# Side-chain requirements for a minibinder against a TnsA-like endonuclease subunit

A leucine at the end of an arginine-rich helical stretch offered a hydrophobic foothold on the target, a TnsA-like heteromeric transposase endonuclease subunit from Actinomycetes. Variants of a 79-residue minibinder were compared at this site, each built on the best design so far, termed the current lead. All structures were computed, and every binding outcome was inferred from them without measurement.

Target sequence: MGSAALQDTEFRYRAVAGDWVVTRLGEADLAEVVRGLPVRAFPTYRGQRNYPGWLWLSTTCSLVGYESLLERDRLWLADFDPAVSWVSSQPFWVSGRDGSQVRRHVPDFLLQTTTGFVVVDVKPAELVNDARVAAVMGWTRRLCAARGWRYEVWSGADPVLLRNVRFMATVRRQVLVAEDVVGRVADAARAGMTIAQVEAAAGVEVEQGRPASLTLLWTRRWSVDLTRPLTGSSVLKDVA

Starting binder sequence: RSILERLIIILKLLEKAYKETKDDFPDPWSVYISNFKLLIKQFKKGKLSMSEEELREFIQEVLQELGEKNFDDLEEFIR

Folding the sequences together gives this model.
């Protein structure tokens, strides 16, 4: 099916005020779509997943919905990624022909990044090769390609990286951050020091020092090798 | 059970988890201890810095992390 025919695919999203917008793939503007509300009004059995919930993201300063723990993992990585400026869940609904079938799909996330938008579907690795899943993902990929949108099918990350990001994410709520303690810890830091050395040099209580160190890591003022377990022995590579 | 009582009970669980953890590999307990001490102080002054919905979500996050460590006392709190 040619790119022009795909552009007639029905495309629906909820605007930021909550109103439905019914349009075509060819006319859709992801800059408007990404700020909208989830399209959960359509009854689909795919929305009946284990462990649905809401995760607060520092990127959006708001709750973002997820329908599985694997989806939640993708949100943690998105929230830590400095290239990501916005995240929305279930951003739009598409319906159209794929050969002899009519297909419908709601992607899991839409990311706004410094290099454009990314449409994300989250699938456990054991399901990626299921014929029905592959058919929907393949169709969705072709729709995204017809508009020049990036499309990602995501099945997980390195466990060490993910645990490090979850650990740093514990400080992502800025209202809980003691900014004067962060300032003292930042003033003590030099590249080449370990996190434990900086916390000791700052002269703060351990219960205040660690959250401040993690805040500096979360906000990218510090960098360390996140491919190794994050500990007090982790060495600062960059200090901003 | 009042919001203040819930915060205090969770703080006790976090302190227990912290004492039982001996390695420096990522555990969130010291961070959450700091957070809950601050929240208790804010509550006593009538000046919570987050909405009820945000607090409920944060409490759920902390309870989930405690449950992943399989602390028996957590099940008692859920009741």
């Amino acid at each position: 099916m040619g790119s022009a025919a795909l552009q007639d695919t029905e495309f629906r999203y909820r605007a930021v005020a909550g109103d439905w917008v019914v349009t075509r793939l060819g006319e859709a503007d992801l800059a408007e779509v990404v700020r909208g509300l989830p399209v959960r009004a359509f009854p689909t059995y795919r929305g009946q997943r284990n462990y649905p919930g809401w995760l607060w993201l520092s990127t959006t300063c708001s709750l973002v919905g997820y329908e599985s723990l694997l989806e939640r993992d993708r949100l943690w990585l998105a929230d830590f990624d400095p290239a990501v400026s916005w995240v929305s869940s279930q951003p739009f609904w598409v319906s159209g022909r794929d050969g002899s079938q009519v297909r419908r799909h709601v992607p899991d996330f839409l990311l706004q990044t410094t290099t454009g938008f990314v449409v994300v579907d989250v699938k456990p690795a054991e399901l990626v090769n299921d014929a029905r899943v592959a058919a929907v993902m393949g169709w969705t990929r072709r729709l995204c390609a017809a508009r020049g949108w990036r499309y990602e099918v995501w099945s997980g990350a390195d466990p060490v990286l993910l645990r490090n990001v979850r650990f740093m994410a514990t400080v992502r709520r800025q209202v809980l951050v003691a900014e004067d303690v962060v300032g003292r810890v930042a003033d003590a830091a030099r590249a080449g020091m370990t996190i434990a050395q900086v916390e000791a040099a700052a002269g703060v209580e351990v219960e205040q020092g660690r959250p401040a160190s993690l805040t500096l890591l979360w906000t990218r003022r510090w960098s360390v090798d996140l491919t190794r377990p994050l500990t007090g022995s982790s060495v600062l590579k960059d200090v901003a | 059970r009042s919001i203040l009582e819930r915060l205090i009970i969770i703080l006790k669980l976090l302190e227990k988890a912290y004492k039982e953890t001996k390695d420096d590999f990522p555990d969130p307990w010291s961070v959450y201890i700091s957070n809950f001490k601050l929240l208790i102080k804010q509550f006593k002054k009538g000046k919570l810095s987050m909405s009820e919905e945000e607090l409920r979500e944060f409490i759920q996050e902390v309870l989930q992390e405690l449950g992943e460590k399989n602390f028996d006392d957590l099940e008692e709190f859920i009741r």

In the starting model, binder helix 2 lay against that leucine, Leu176, and reached target Glu207. Glutamates on helix 3 paired with target Arg166, Arg172 and Arg173, while the loop preceding helix 2 met target Phe167.

## Charge pairs along helices 2 and 3

Versus the starting design, the Ser49Tyr, Met50Tyr, Glu61Asp candidate was predicted to be a far weaker binder. Ser49 and Met50 had rested on target Val175 and Leu176, respectively, and Glu61 had formed salt bridges with target Arg172 and Arg173. The variant could not be placed reliably. Bulky tyrosines may have crowded the surface, or the shorter aspartate may have fallen short of the arginines.

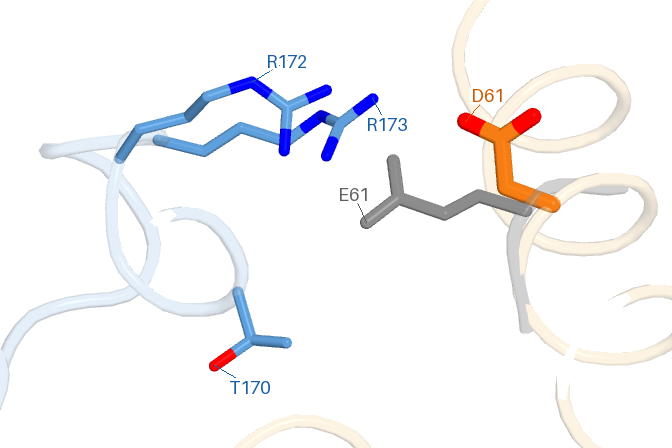
Glu61Asp laid onto the earlier pose, with the old side chain gray, the new one orange, and target Thr170, Arg172 and Arg173 blue. Each close-up shows one of several predicted models, with close polar atoms joined by dashes; some don't hold up in repeat predictions, and the text doesn't count them.

For modelled binding, Tyr18Phe, Lys37Glu and Glu53Lys were together harmful. Binder position 37 lost its salt bridge to target Glu207, and position 53 left target Leu63; position 18 had no persistent contact in either form. An acid facing Glu207 was plausibly repelled, and a new bridge from binder Glu65 to target Arg72 evidently did not compensate.

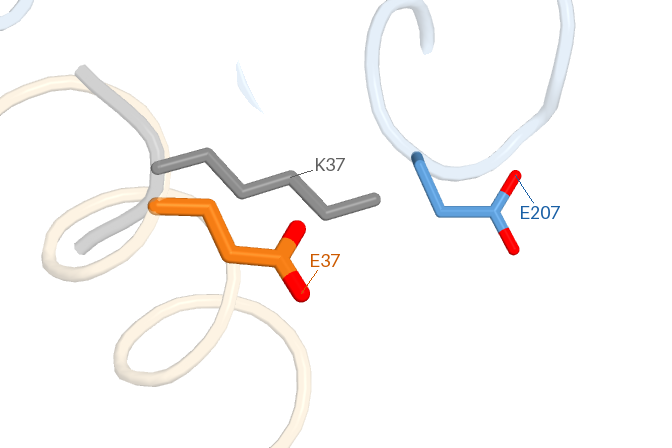
Lys37Glu beside target Glu207.

## The loop before helix 2

The Pro26Gln mutant was expected to bind more avidly than the starting design, and became the current lead. Proline had touched only target Phe167. Glutamine kept that contact, lay against target Arg163, and hydrogen-bonded to Asn164 and the backbone of Leu230. Binder Asp24 also gained a salt bridge to Arg163. The advantage probably came from the longer side chain and its amide, which can donate and accept hydrogen bonds as a proline ring cannot.

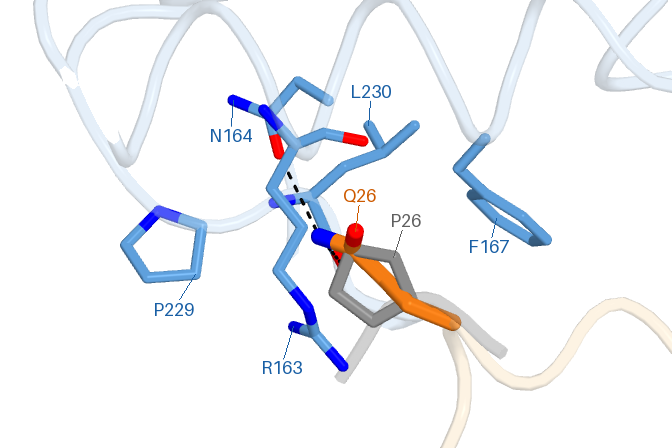
Pro26Gln among target Arg163, Asn164, Phe167, Pro229 and Leu230.

## The helical face and its flanking loops

Against the current lead, the candidate carrying Ser34Lys, Met50Arg and Glu57Met was computed to be much the weaker binder. Ser34 had grazed target Glu207 and Pro211, Met50 had covered target Leu176, and Glu57 had touched target Leu63 while pairing with Arg173. No dependable binding arrangement emerged. Placing a charge against Leu176 was one possible cause, as was crowding at binder position 34.

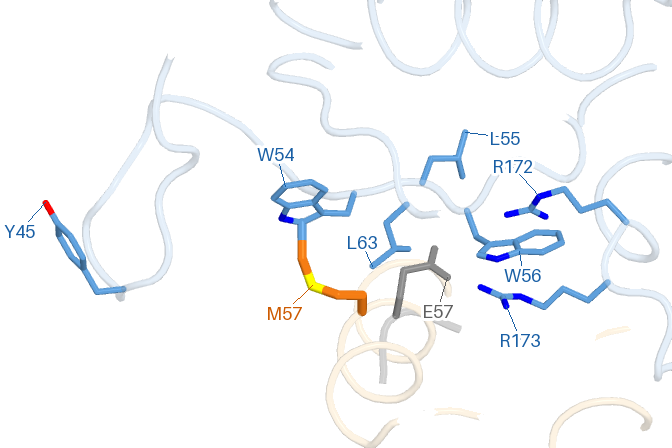
Glu57Met with nearby target residues, including Trp56, Leu63, Arg172 and Arg173.

Combining Asp24Leu, Glu61Phe and Glu75Lys was severely harmful to predicted binding. The changes removed the acids that had paired with target Arg163 (Asp24) and with Arg172 and Arg173 (Glu61), and reversed a charge beside target Arg49 (Glu75). The complex again could not be modelled with confidence, perhaps because the binder no longer complemented so basic a surface.

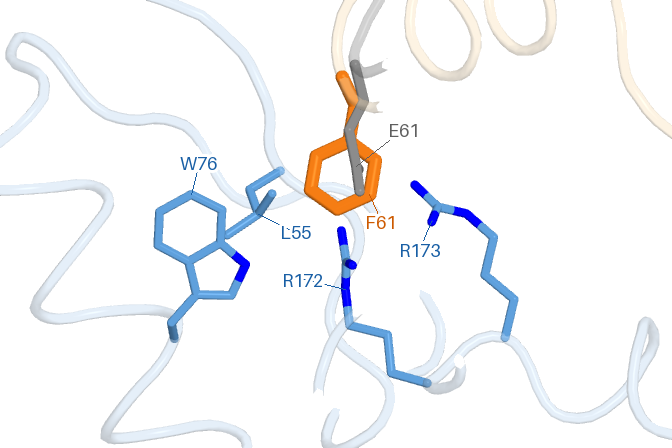
Glu61Phe superimposed on the earlier pose, near target Leu55, Trp76, Arg172 and Arg173.

The Lys19Glu, Ser30Leu, Leu38Tyr mutant was predicted to bind more tightly than the current lead, and all three changes were carried forward. Where serine had only brushed target Arg210, Leu30 settled against both Val206 and Arg210. Tyr38 preserved the contact with target Leu176, position 19 stayed off the interface, and binder Lys37 added packing against target Glu207. The extra nonpolar contact at position 30 was a reasonable explanation, although that change was never tested alone.

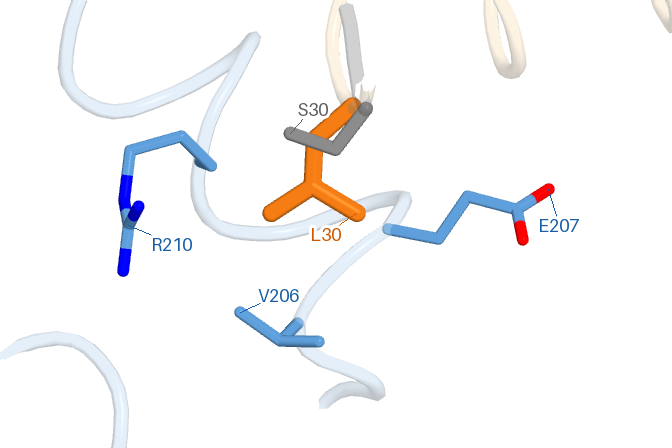
Ser30Leu beside target Val206, Glu207 and Arg210.

## Helix 3 and the patch around target Phe167

Versus this new lead, the Glu54Gln candidate was modelled as an about equally good binder and was not retained. Glu54 had both packed against and hydrogen-bonded to target Trp56, whereas glutamine made no lasting contact. Elsewhere, helix 2 traded some packing for hydrogen bonds to the target backbone, and binder Glu68 paired with target Arg72. The Trp56 contact thus appeared replaceable.

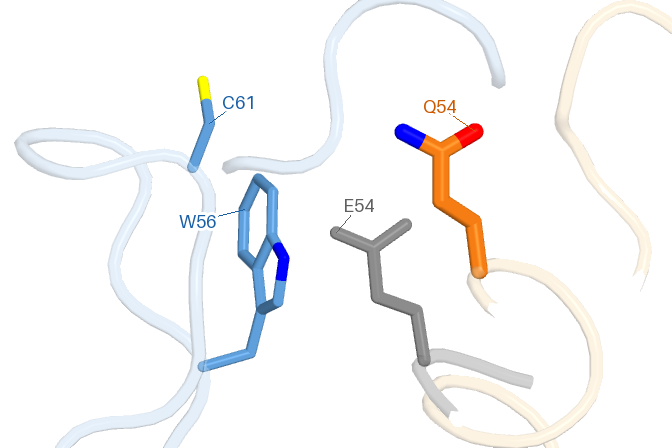
Glu54Gln near target Trp56 and Cys61.

For computed binding, Phe25Leu, Phe58Met and Glu65Ala were jointly detrimental. Phe25 had spanned target Phe167, Arg210, Leu230, Thr231 and Gly232, of which leucine reached only Thr231. Met58 kept the phenylalanine's contact with target Arg173 but lost Leu176, and Ala65 gave up the salt bridge to target Arg166. Binder Leu30 also slipped off target Val206. This candidate alone could not show which loss mattered.

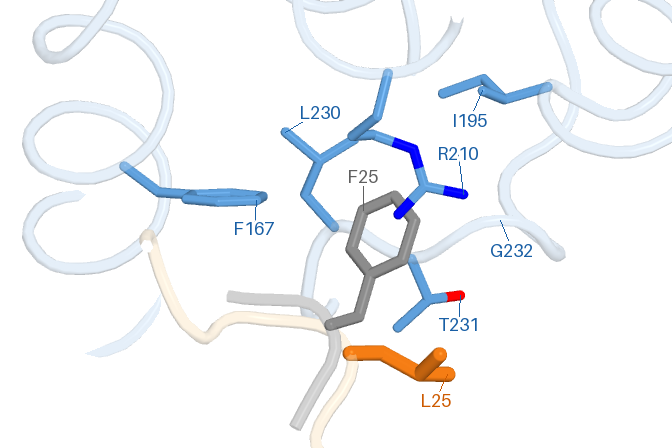
Phe25Leu with target Phe167, Ile195, Arg210, Leu230, Thr231 and Gly232.

The Glu57Arg, Phe58Val, Glu65Met mutant was expected to bind less avidly than the current lead. Arg57 still touched target Leu63 but replaced the salt bridge to Arg173 with a like charge, and Met65 no longer engaged target Arg166. Val58 retained contact with target Arg173 and Leu176, although its small side chain presumably covered them less fully than an aromatic ring.

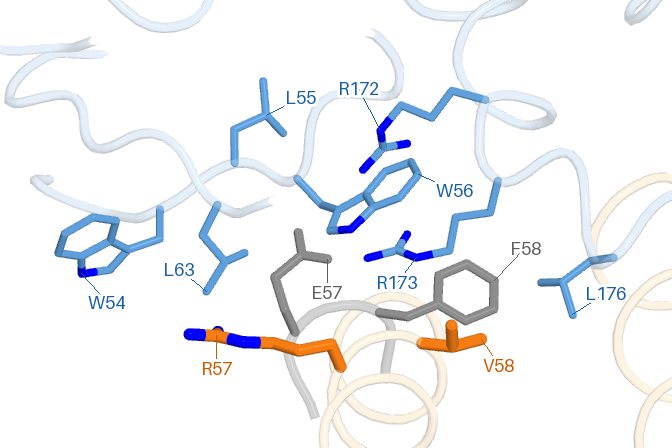
Glu57Arg and Phe58Val amid target residues including Leu63, Arg172, Arg173 and Leu176.

Compared with the current lead, the Phe25Trp, Glu57Met, Glu75Lys candidate was predicted to be a similar binder, leaving the lead unchanged. Tryptophan kept the phenylalanine's partners and added target Ile195. Met57 stayed on target Leu63 but lost the bridge to Arg173, Lys75 lost one to target Arg46, and helix 2 shed some packing. Either the larger ring offset these losses or none mattered much. Glu57Met and Glu75Lys therefore seemed unlikely to explain, by themselves, the earlier large setbacks.

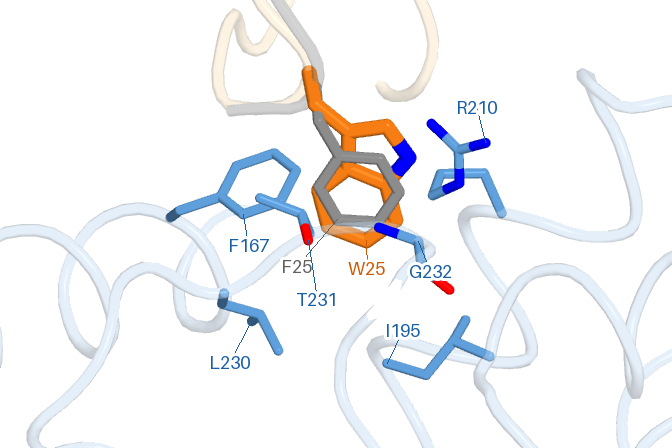
Phe25Trp with target Phe167, Ile195, Arg210, Leu230, Thr231 and Gly232.

Glu65Leu alone was inconsequential for modelled binding and was set aside. The salt bridge to target Arg166 disappeared, as did some packing by binder Val31, while binder Ser34 and Asn35 gained hydrogen bonds to the target backbone. Because this bridge appeared dispensable, suspicion for the two earlier candidates lacking it shifted toward their other shared feature, the replacement of Phe58.

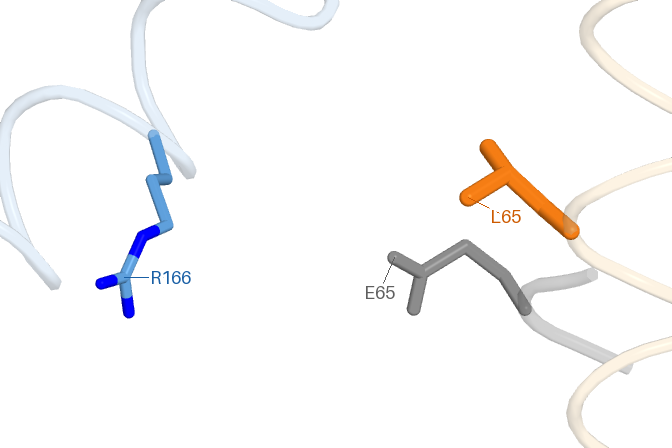
Glu65Leu beside target Arg166.

## Around target Leu176 and along the binder loops

The Asn35Gln, Met50Leu, Leu55Ile mutant was expected to bind more avidly than the current lead, and replaced it. Gln35, one methylene longer than asparagine, stayed on target Leu176 and reached a hydrogen bond with the backbone of Thr170. Leu50 covered target Val175 as well as Leu176, whereas position 55 made no stable contact before or after. Binder Ser34 and Tyr38 gained contacts with target Glu207 and Ala178, respectively, although Val31 left target Val171. A closer fit around Leu176 was the likely reason, but the credit belonged to the set.

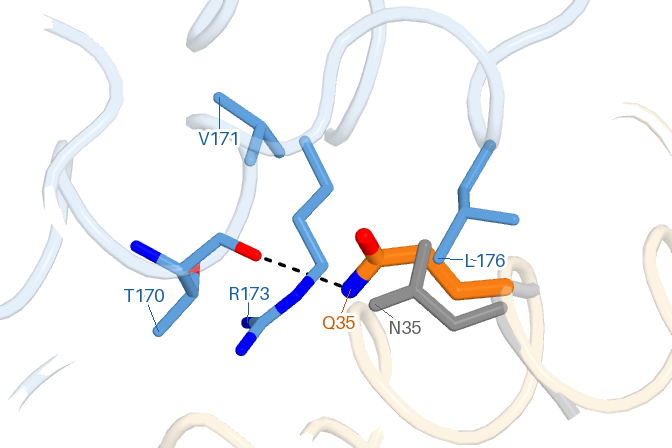
Asn35Gln among target Thr170, Val171, Arg173 and Leu176.

Versus that lead, the Phe25Pro, Gln60Glu, Phe71Met candidate was computed to bind about as well, and was not adopted. Proline kept only target Thr231 from the phenylalanine's broad footprint, and the backbone of binder Gly67 lost its hydrogen bond to target Arg49. Positions 60 and 71 had no regular target partners in either design. Phe25 apparently contributed less than its contacts suggested, which further implicated Phe58Met in the candidate containing Phe25Leu.

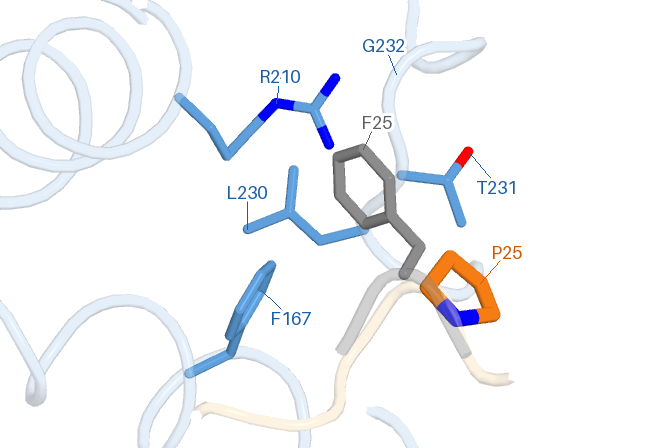
Phe25Pro with target Phe167, Arg210, Leu230, Thr231 and Gly232.

For predicted binding, Ser49Lys made little difference and was not kept. Both side chains rested on target Val175. Binder Val31 gained contacts with target Phe167 and Leu214, while the Gly67 hydrogen bond was again absent. This loop position probably left room for the lysine's charge to remain in solvent.

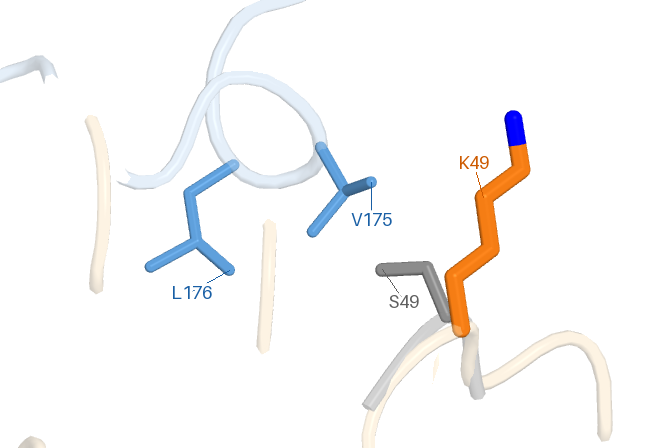
Ser49Lys beside target Val175 and Leu176.

The Asp27Asn mutant was expected to bind much as the current lead did, and was not taken forward. Either residue merely skimmed target Phe167, suggesting that the charge had little role. The bond from binder Gly67 to target Arg49 was once more lost without evident cost.

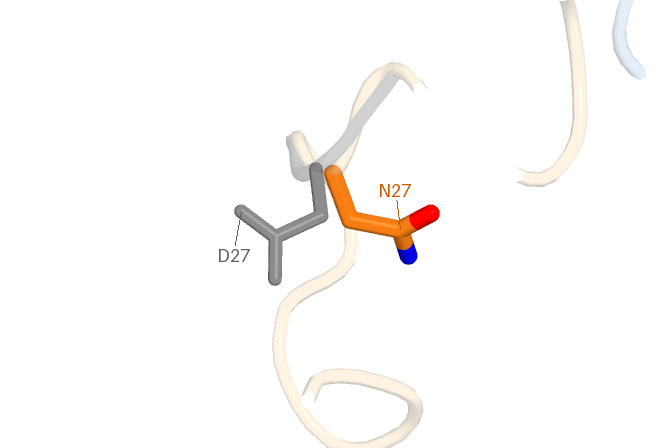
Asp27Asn, with no target residue near enough to be drawn.

## The interface as a whole

The best design overall carried Lys19Glu, Pro26Gln, Ser30Leu, Asn35Gln, Leu38Tyr, Met50Leu and Leu55Ile. It had a confidently modelled interface and was predicted to bind far better than the starting design.

Final binder sequence: RSILERLIIILKLLEKAYEETKDDFQDPWLVYISQFKYLIKQFKKGKLSLSEEEIREFIQEVLQELGEKNFDDLEEFIR

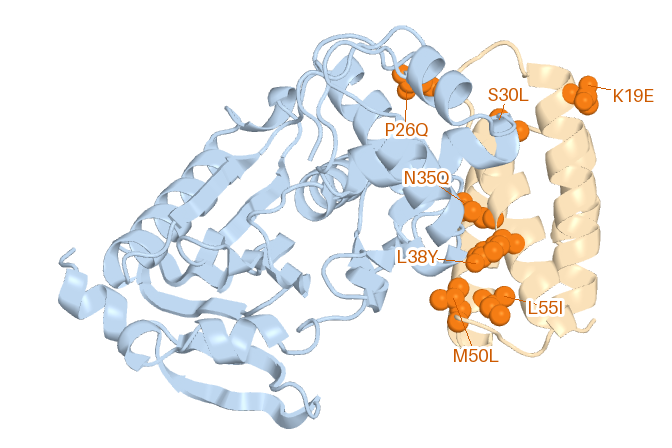
The final complex, with the target pale blue, the binder pale orange, and side chains that differ from the start as orange spheres.

The predictions favored glutamine at binder position 26, hydrogen-bonding to target Asn164 and the Leu230 backbone; this was the only gain traced to a single change. In combinations, they favored leucine at 30 against target Val206, and Gln35, Tyr38 and Leu50 around target Leu176. They also supported keeping an aromatic ring at 58, a glutamate at 61 facing target Arg172 and Arg173, and a lysine at 37 opposite target Glu207, although each inference rested on grouped changes. Binder positions 25, 27, 49, 54 and 65 tolerated at least some substitution.

The predictions disfavored combinations that put tyrosine or arginine at 50, shrank Phe58, replaced Glu61, or set like charges against target Glu207 or Arg173. Overall, they favored close packing around Leu176, flanked by polar side chains long enough to reach their partners.